Mutating a minibinder against acyl-homoserine-lactone synthase

The target was acyl-homoserine-lactone synthase from Rhodobacterales.

Target sequence: MLRYLYATDLERAPDLAAGMFRDRAAQFRDRLGWDVQVDALGWETDQYDVCDPLYVIATDRSGAHLGSLRFLPTTGPHMLAEVFPHLAPRIHDRDVWEATRFCLAPRSPLGTARLLLLAASQLGLSMGLTHALGVFDGAMPRVYRRLGWEPEVLGQAAGIAAGRWTFDPAIHDRLCHATGVSPQRARDWFEADLGHLPLPT

Starting binder sequence: QLTRRSIKEALAIIMNWFLFLLYDLKDDLDEEEREEMFRHMESRLEELAEMAASSSSGDDDISDLVSFLFSLLQQYQQ

Predicted structure:
């Protein structure tokens, strides 16, 4: 299933929060050997986790973390502007958000990454966003085109590209088909978490 | 004025995402497409290894990341 939680609201799901931040620690510190900050609970966090980002989380039937993405508004600090400013002019647009901090649980099942793409599409459509941003290897547009959601490349240097995906209901329907998740179920998951909260203007 | 560590973190996140997305698609690709994509990833990892070797002695973290990504790539080829 899919969960959509602002960092403030994630506090009401403490087991899910622990699963996500520990899986981030396992991915980056334990497998990659990176010098990332891990707290006394074994959690990996950074400066963006305190900016009330929106986490998109795939879970199993028991509610355990399978994988996640973190979304940041381009009106605040974000990776393309701060790490890769040479790839594109800075984007500052309340209708454009950036996906960061992709994480998969150890031994997550096949299809978890595709399910996270469906979640990104649902988020954008339900919140009235126009585009998602990302930074990726220059070969990745062919992969995204095969999924039916090819980004527009904004700039590329040294084999790394920045791009944007347009949120589109037809693309969303194809992602529902590819994941085996009905459009109604995808919408019901979003509304269970965010359907009663004010949407950003 | 980005730090080398910030660039390494961003590249590792992007490459890890790329590998996992390819893994989800591997059964949908024909053999030629799959080999082409894995060869591209191997070439990119070799370039990153050269960047780490040509930098100061403080690039062990890039070298470790590249080694991990090669291991993950070999795992996906099985």
């Amino acid at each position: 299933m899919l969960r959509y939680l602002y960092a403030t609201d994630l506090e009401r799901a403490p087991d899910l929060a622990a699963g996500m931040f520990r899986d981030r620690a396992a991915q980056f510190r334990d497998r990659l050997g990176w010098d990332v900050q891990v707290d006394a609970l074994g959690w990996e966090t950074d400066q963006y986790d305190v900016c009330d980002p929106l986490y998109v989380i795939a879970t199993d039937r028991s509610g355990a973390h399978l994988g996640s993405l973190r979304f940041l508004p381009t009106t605040g600090p974000h990776m393309l502007a701060e790490v890769f400013p040479h790839l594109a002019p800075r984007i500052h647009d309340r209708d454009v958000w950036e996906a960061t901090r992709f994480c998969l649980a150890p031994r997550s099942p096949l299809g978890t990454a595709r399910l996270l793409l469906l979640a990104a599409s649902q988020l954008g459509l339900s919140m009235g966003l126009t585009h998602a941003l990302g930074v990726f290897d220059g070969a990745m547009p062919r992969v995204y085109r095969r999924l039916g959601w090819e980004p527009e490349v904004l700039g590329q240097a040294a084999g790394i590209a920045a791009g944007r995906w347009t949120f589109d209901p037809a693309i969303h329907d194809r992602l529902c088909h590819a994941t085996g998740v009905s459009p109604q179920r995808a919408r019901d998951w979003f509304e269970a978490d965010l359907g009663h909260l004010p949407l950003p203007t | 004025q980005l730090t080398r560590r910030s660039i390494k973190e961003a590249l590792a996140i992007i490459m890890n995402w790329f590998l996992f997305l390819l893994y989800d698609l591997k059964d949908d690709l024909d053999e030629e497409e799959r080999e082409e994509m894995f060869r591209h990833m191997e070439s990119r990892l070799e370039e990153l290894a050269e960047m780490a070797a040509s930098s100061s002695s403080g690039d062990d973290d890039i070298s470790d990341l590249v080694s991990f990504l090669f291991s993950l790539l070999q795992q996906y080829q099985q």

All structures were computed, and every statement about binding comes from a prediction, not a measurement.

The first step changed L to W at position 21 and Y to K at position 23, both in the binder's first helix. Computed binding stayed about level. W21 only grazed target V143, while K23 traded a faint contact with target L110 for packing on L104 and a hydrogen bond to the P106 backbone. Binder L65 lost target W34, perhaps offsetting the gains. The starting design remained the reference.

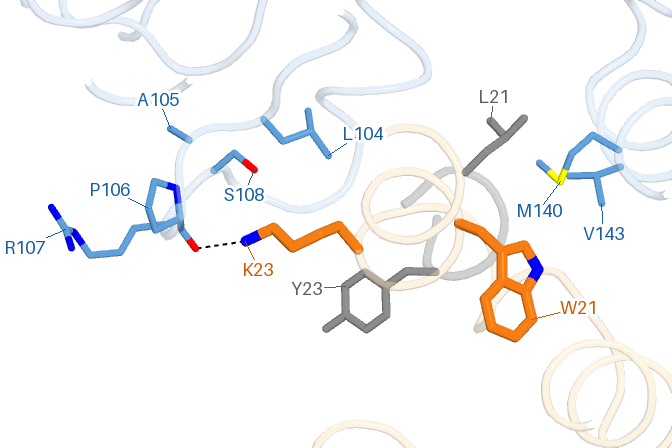
Y to K at position 23 and L to W at position 21 near target L104, P106 and V143, with old side chains gray, new ones orange and target residues blue. In every panel, a dashed line is a polar contact in that particular model; the text goes by what most predictions agree on, which may be fewer bonds.

Next came E to D at position 9, E to G at position 33 and D to E at position 61, which together were expected to reduce affinity. The variant could not be placed reliably on the target. Of the replaced residues, only E33 in the second helix had made firm contacts, salt bridges with target R142 and R146 that glycine cannot form. The reference stood.

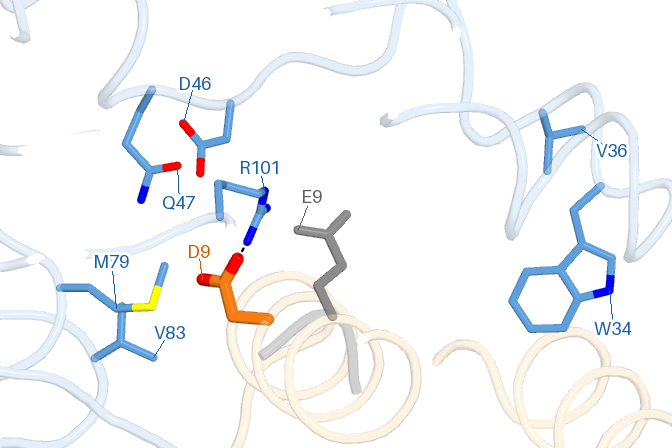
E to D at position 9, with target W34, D46, V83 and R101.

Changing R to K at position 5, L to N at position 25 and D to W at position 64 was predicted to weaken binding. The modelled placement was uncertain. Binder R5 and D64 had lacked steady contacts, but L25 had rested on target V143 and L147, a nonpolar patch that probably suited asparagine poorly. These mutations were dropped.

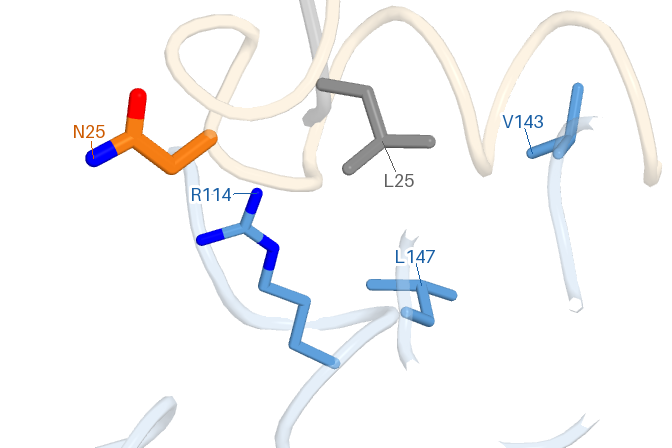
L to N at position 25 by target V143 and L147, with the variant laid onto the earlier pose.

With A to E at position 10, D to N at position 24 and R to I at position 44, computed binding went down, and the reference was kept. No dependable pose emerged. Binder D24 had hydrogen-bonded to the backbone of target G111 and A113, at the start of a helix, where negative charge is often favorable. Binder R44 had formed a salt bridge with target D137. Losing either charge could have mattered.

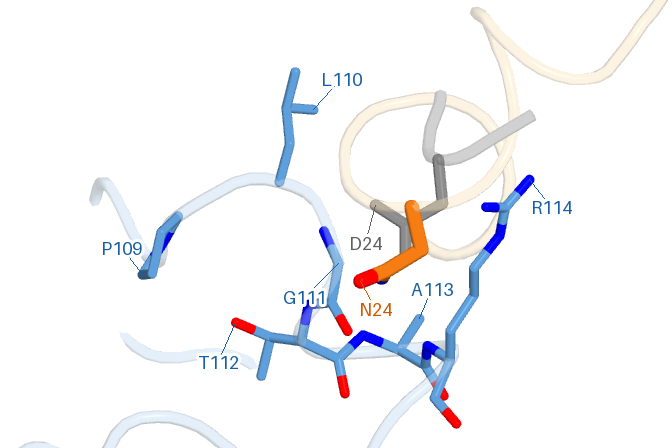
D to N at position 24 by target G111 and A113, with the variant laid onto the earlier pose.

A variant with W to N at position 17, D to E at position 28 and L to A at position 65 was expected to be a stronger binder. N17 packed against target M140, whereas the bulky tryptophan had found no steady partner. E28 preserved the salt bridge to target R114 and the backbone hydrogen bond with R146. A65, in the third helix, gave up most of leucine's contact with target L32 and W34, which suggested that this packing was dispensable. This became the reference.

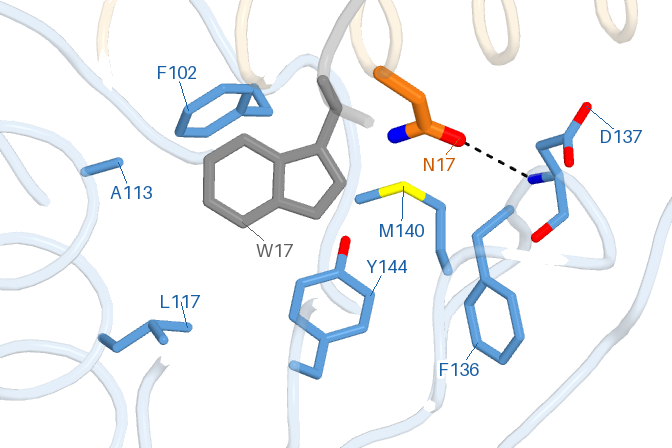
W to N at position 17, with target F102, D137 and M140.

The following step combined L to H at position 25, D to S at position 61 and A to R at position 65. It was expected to reduce affinity and was discarded. Although it removed an acid lying near target D35, it also put a polar residue in place of the leucine on target V143 and L147, and a long, charged one where alanine had brushed target L32. Without a trustworthy pose, the cause stayed open.

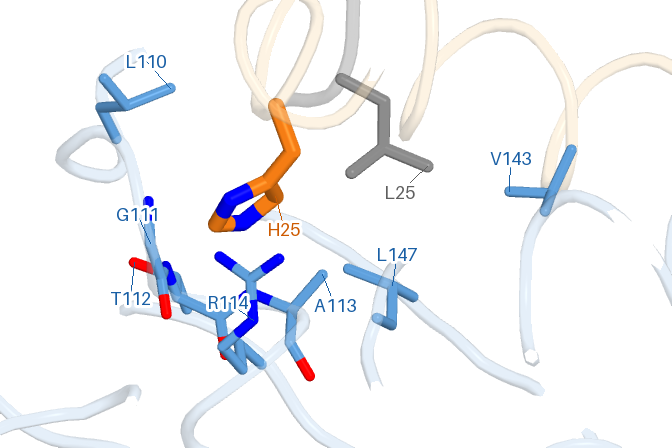
L to H at position 25 by target V143 and L147, with the variant laid onto the earlier pose.

Computed binding fell with D to F at position 24, A to E at position 65 and L to S at position 69, leaving the reference unchanged. Placement was again doubtful. Phenylalanine's side chain could not take over the hydrogen bond from D24 to the target A113 backbone. The other mutations made the binder more polar beside target L32, on which L69 had packed.

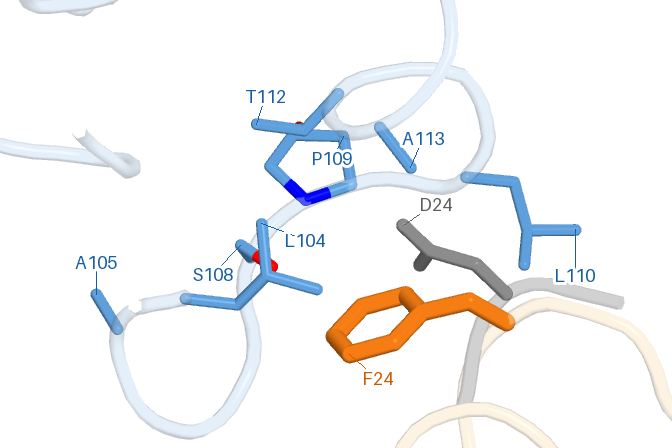
D to F at position 24, with target L110, T112 and A113.

N to Y at position 16, E to F at position 28 and E to S at position 33 were predicted to weaken binding greatly. The complex had no reliable model, but the replaced glutamates had paired with target R114, R142 and R146, so the binder had probably lost an important charge match. Binder N16 had also hydrogen-bonded to target Q27 and packed on F102. None of this was kept.

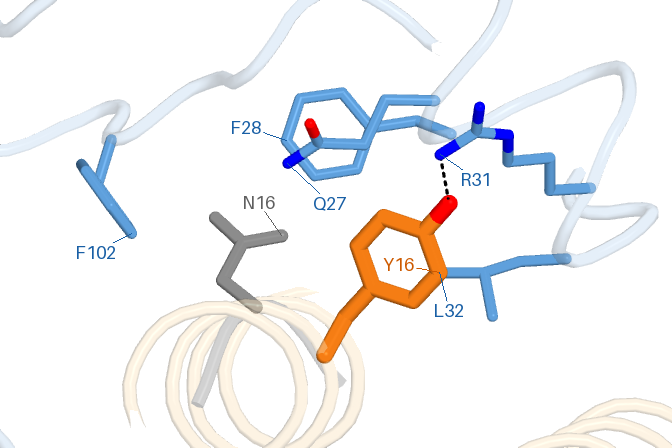
N to Y at position 16, with target Q27, F28 and F102.

Mutating A to I at position 12, Y to Q at position 23 and D to N at position 61 was expected to enhance affinity. Neutral N61 packed on target W34 and ended the like-charge encounter with target D35, a plausible benefit. I12 stayed on W34, and Q23 merely brushed target L110. The pose also shifted, giving binder R5 a salt bridge with target E44 but bringing it near target R24, so credit was hard to assign. The variant took over as the reference.

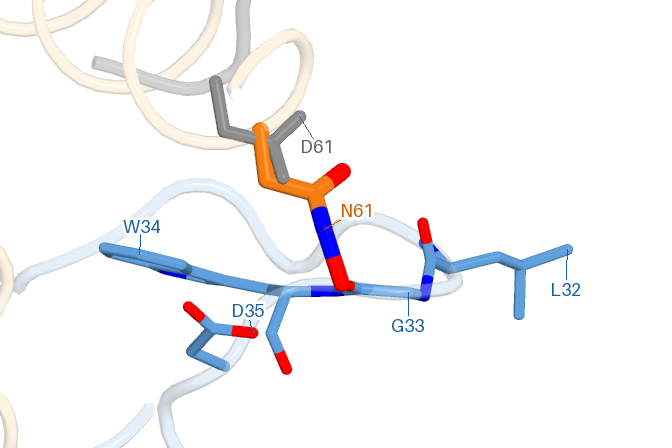
D to N at position 61, with target W34 and D35.

The design with I to W at position 13, L to Q at position 25 and R to N at position 44 was expected to be a weaker binder. In a shifted pose, W13 reached target F84 and V135, but Q25 lost the packing on target L147. N44 kept only a hydrogen bond to target D137 in place of the salt bridge. The new aromatic packing apparently did not compensate, and the reference held.

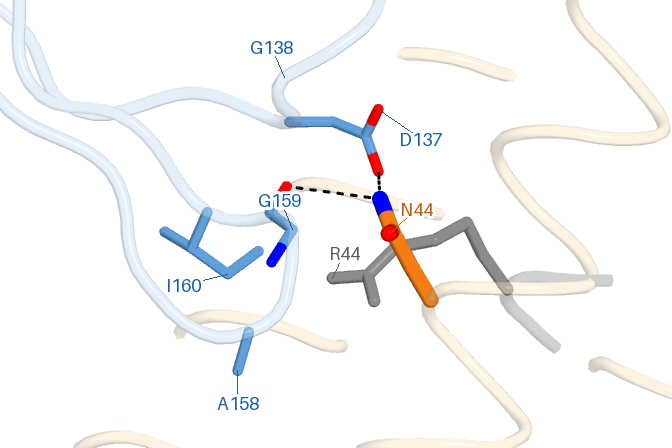
R to N at position 44, with target D137 and G159.

After I to P at position 12, E to Q at position 36 and F to V at position 68, computed binding went down. The binder shifted, with P12 still on target W34 and V68 packing on target L32. However, Q36 lost the salt bridge to target R142, and proline, lacking a backbone NH, may have strained the first helix. The step was set aside.

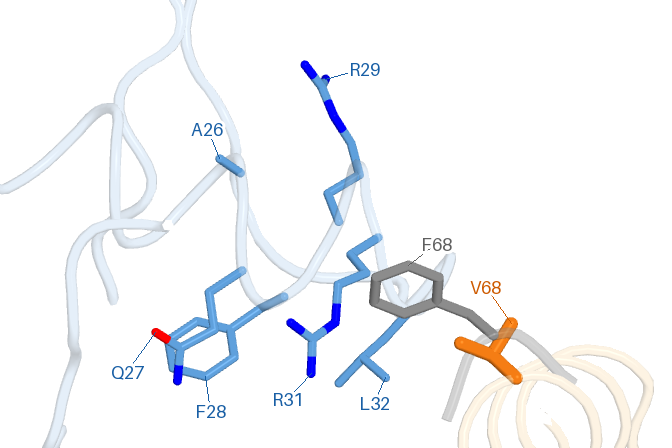
F to V at position 68, with target Q27, R31 and L32.

A large drop in predicted affinity followed E to Y at position 9, E to Q at position 28 and E to R at position 36. In an altered pose, Y9 hydrogen-bonded to target Q47 and packed on M79, V83 and F84. Yet Q28 reduced the salt bridge with target R114 to a hydrogen bond, and R36 set a positive charge beside target R142. The poorer charge match probably outweighed the added packing, and the reference stayed.

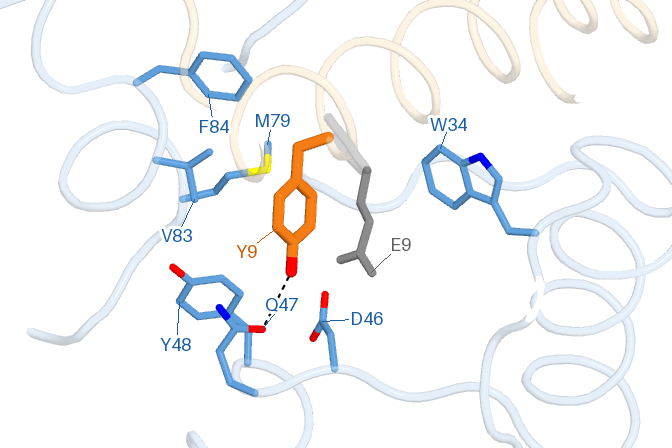
E to Y at position 9, with target Q47, M79, V83 and F84.

S to Q at position 6 and N to L at position 61 were predicted to strengthen binding. The longer Q6 packed on target V83 and hydrogen-bonded to its backbone, where serine had hardly reached. L61 offered a nonpolar side chain to the ring of target W34. As the pose moved, binder R5 left target R24, E44 and D46, while binder E9 settled on target V83 and F84, though near the acidic D46. Both mutations entered the reference.

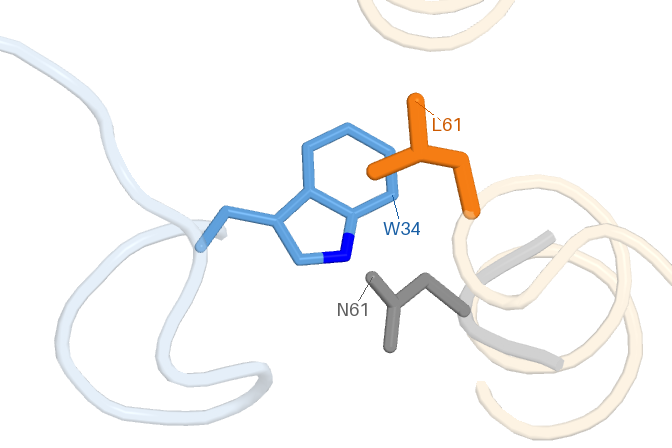
N to L at position 61 beside target W34, with the old binder laid onto the new pose.

Changing K to R at position 8 and N to S at position 16 left computed binding essentially unchanged. R8 lost lysine's packing on target W34, and S16 exchanged packing on target F28 for a hydrogen bond to Q27. These changes may have balanced out or mattered little, and neither was carried forward.

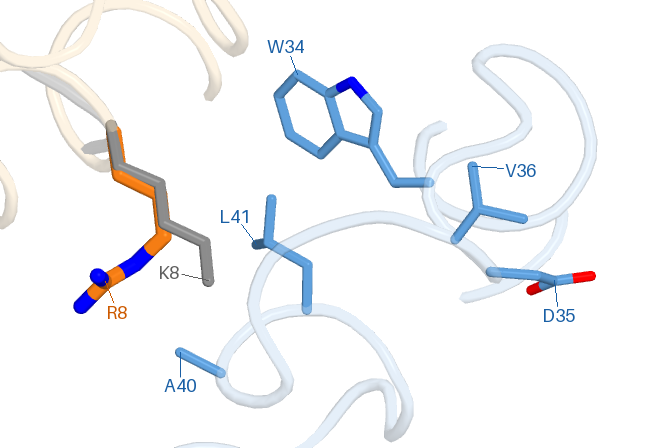
K to R at position 8, with target W34, D35 and L41.

The pairing of F to L at position 18 and F to R at position 20 was expected to reduce affinity. Binder F18 had been marginal to the interface, but F20 had sat among target F102, L104, A113, M140, V143 and L147. R20 retained only F102 and L104, and a charge in such nonpolar surroundings was likely costly. The reference was retained.

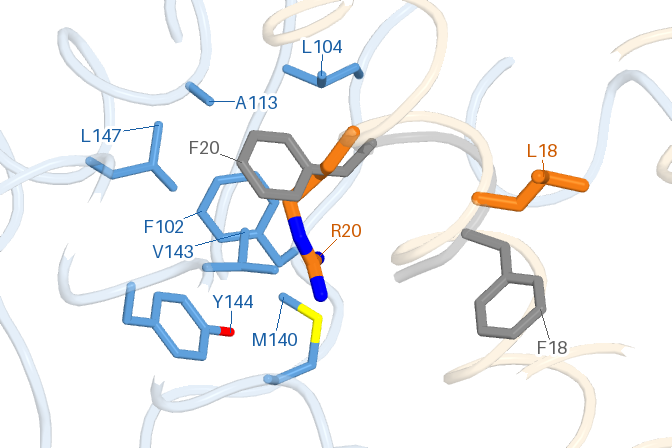
F to R at position 20 and F to L at position 18, with target F102, L104, M140 and L147.

With E to M at position 9, R to K at position 44 and L to S at position 61, the design was expected to be a much weaker binder, and it was dropped. M9 moved to target W34, abandoning V83, F84 and a salt bridge with R101. K44 still paired with target D137 and S61 still touched W34, but binder N17 lost D137 and binder L21 lost target V143. The first helix may have been less well seated overall.

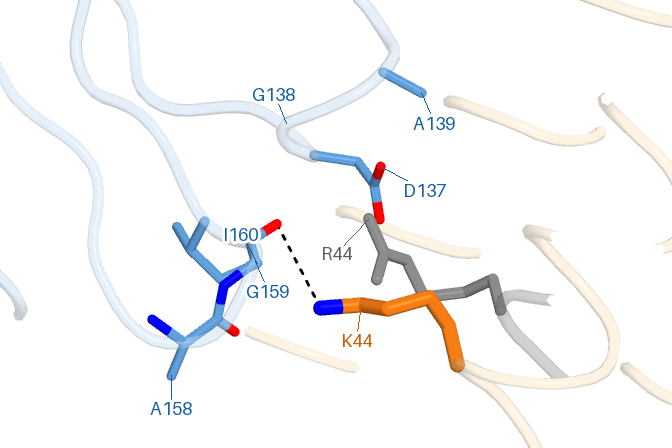
R to K at position 44, with target D137, A158 and G159.

Computed binding went up with F to L at position 20, L to V at position 25 and F to A at position 68. L20 kept target F102, L104 and A113, while V25 packed on both V143 and L147. A68 stayed against target R31 and L32, and binder L72 gained R31. Smaller side chains that remained nonpolar may have fitted better, although the contacts did not clearly explain the gain. This was the new reference.

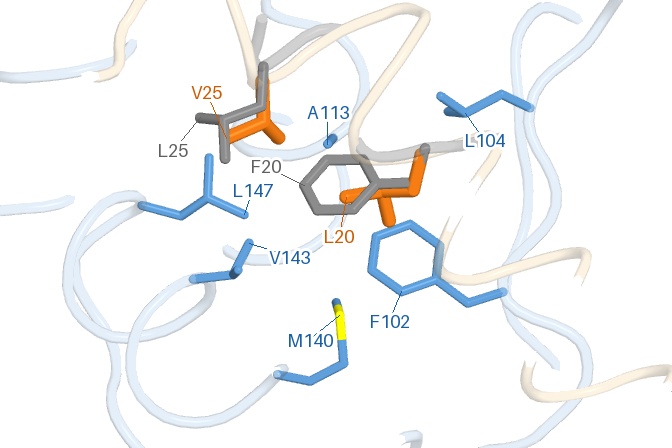
F to L at position 20 and L to V at position 25, with target F102, L104, V143 and L147.

N to R at position 17, L to W at position 21 and D to Y at position 64 were predicted to weaken binding sharply. R17 formed a salt bridge with target D137 but lost asparagine's hydrogen bond to its backbone. W21 lost leucine's packing on target M140 and V143, and Y64 only skimmed target L32 and G33. Bulk near M140 may have hurt, but W21 had been tolerated in the first step, so it could not simply take the blame. The reference did not change.

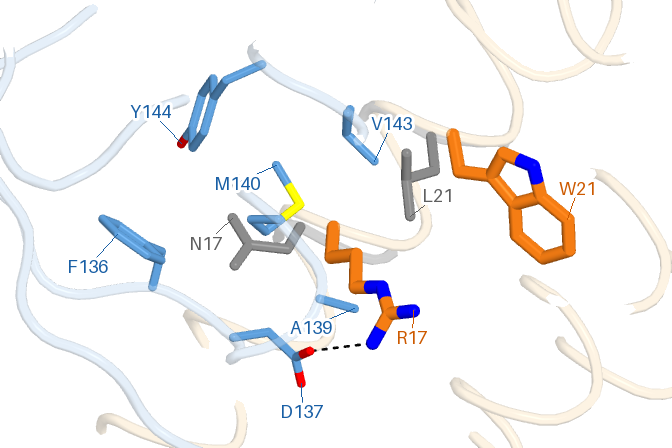
N to R at position 17 and L to W at position 21, with target D137, M140 and V143.

The best design was therefore that reference, carrying Q6, I12, N17, L20, Q23, V25, E28, L61, A65 and A68. It was expected to be a far stronger binder than the starting design, and its interface was modelled with confidence.

Final binder sequence: QLTRRQIKEALIIIMNNFLLLLQDVKDELDEEEREEMFRHMESRLEELAEMAASSSSGDDLISDAVSALFSLLQQYQQ

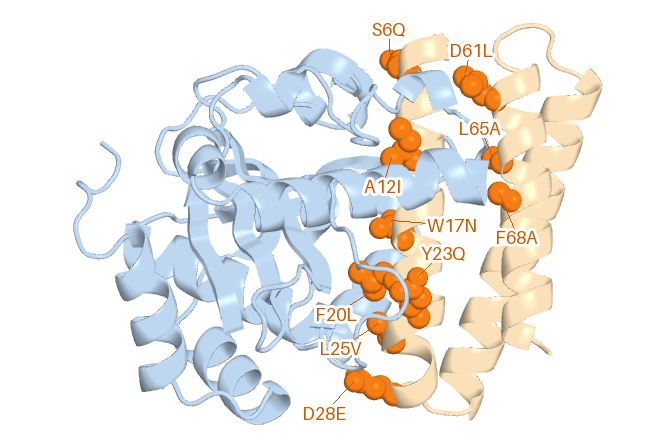
The final complex, with the target pale blue, the binder pale orange and side chains that differ from the start as orange spheres.

Because mutations were always tested in groups, the preferences at individual positions remained inferences. The predictions favored a first helix with moderately sized nonpolar side chains: L20 on target F102, L104 and A113, L21 on M140 and V143, and V25 on V143 and L147. Along the same helix, they favored I12 against target F28, Q6 at the V83 backbone and a compact N17 at the D137 backbone. In the third helix, they favored leucine at position 61 against target W34 and alanine at positions 65 and 68 near target L32.

Around this packing, the predictions favored matched charges: binder E9 with target R101, E28 with R114, E33 with R146, E36 with R142 and R44 with D137, along with D24 at the backbone of target G111 to A113. They disfavored variants that replaced these residues, put polar or charged side chains at positions 20 or 25, placed a charge at position 65, introduced proline into the first helix, or brought a positive charge up to target R142.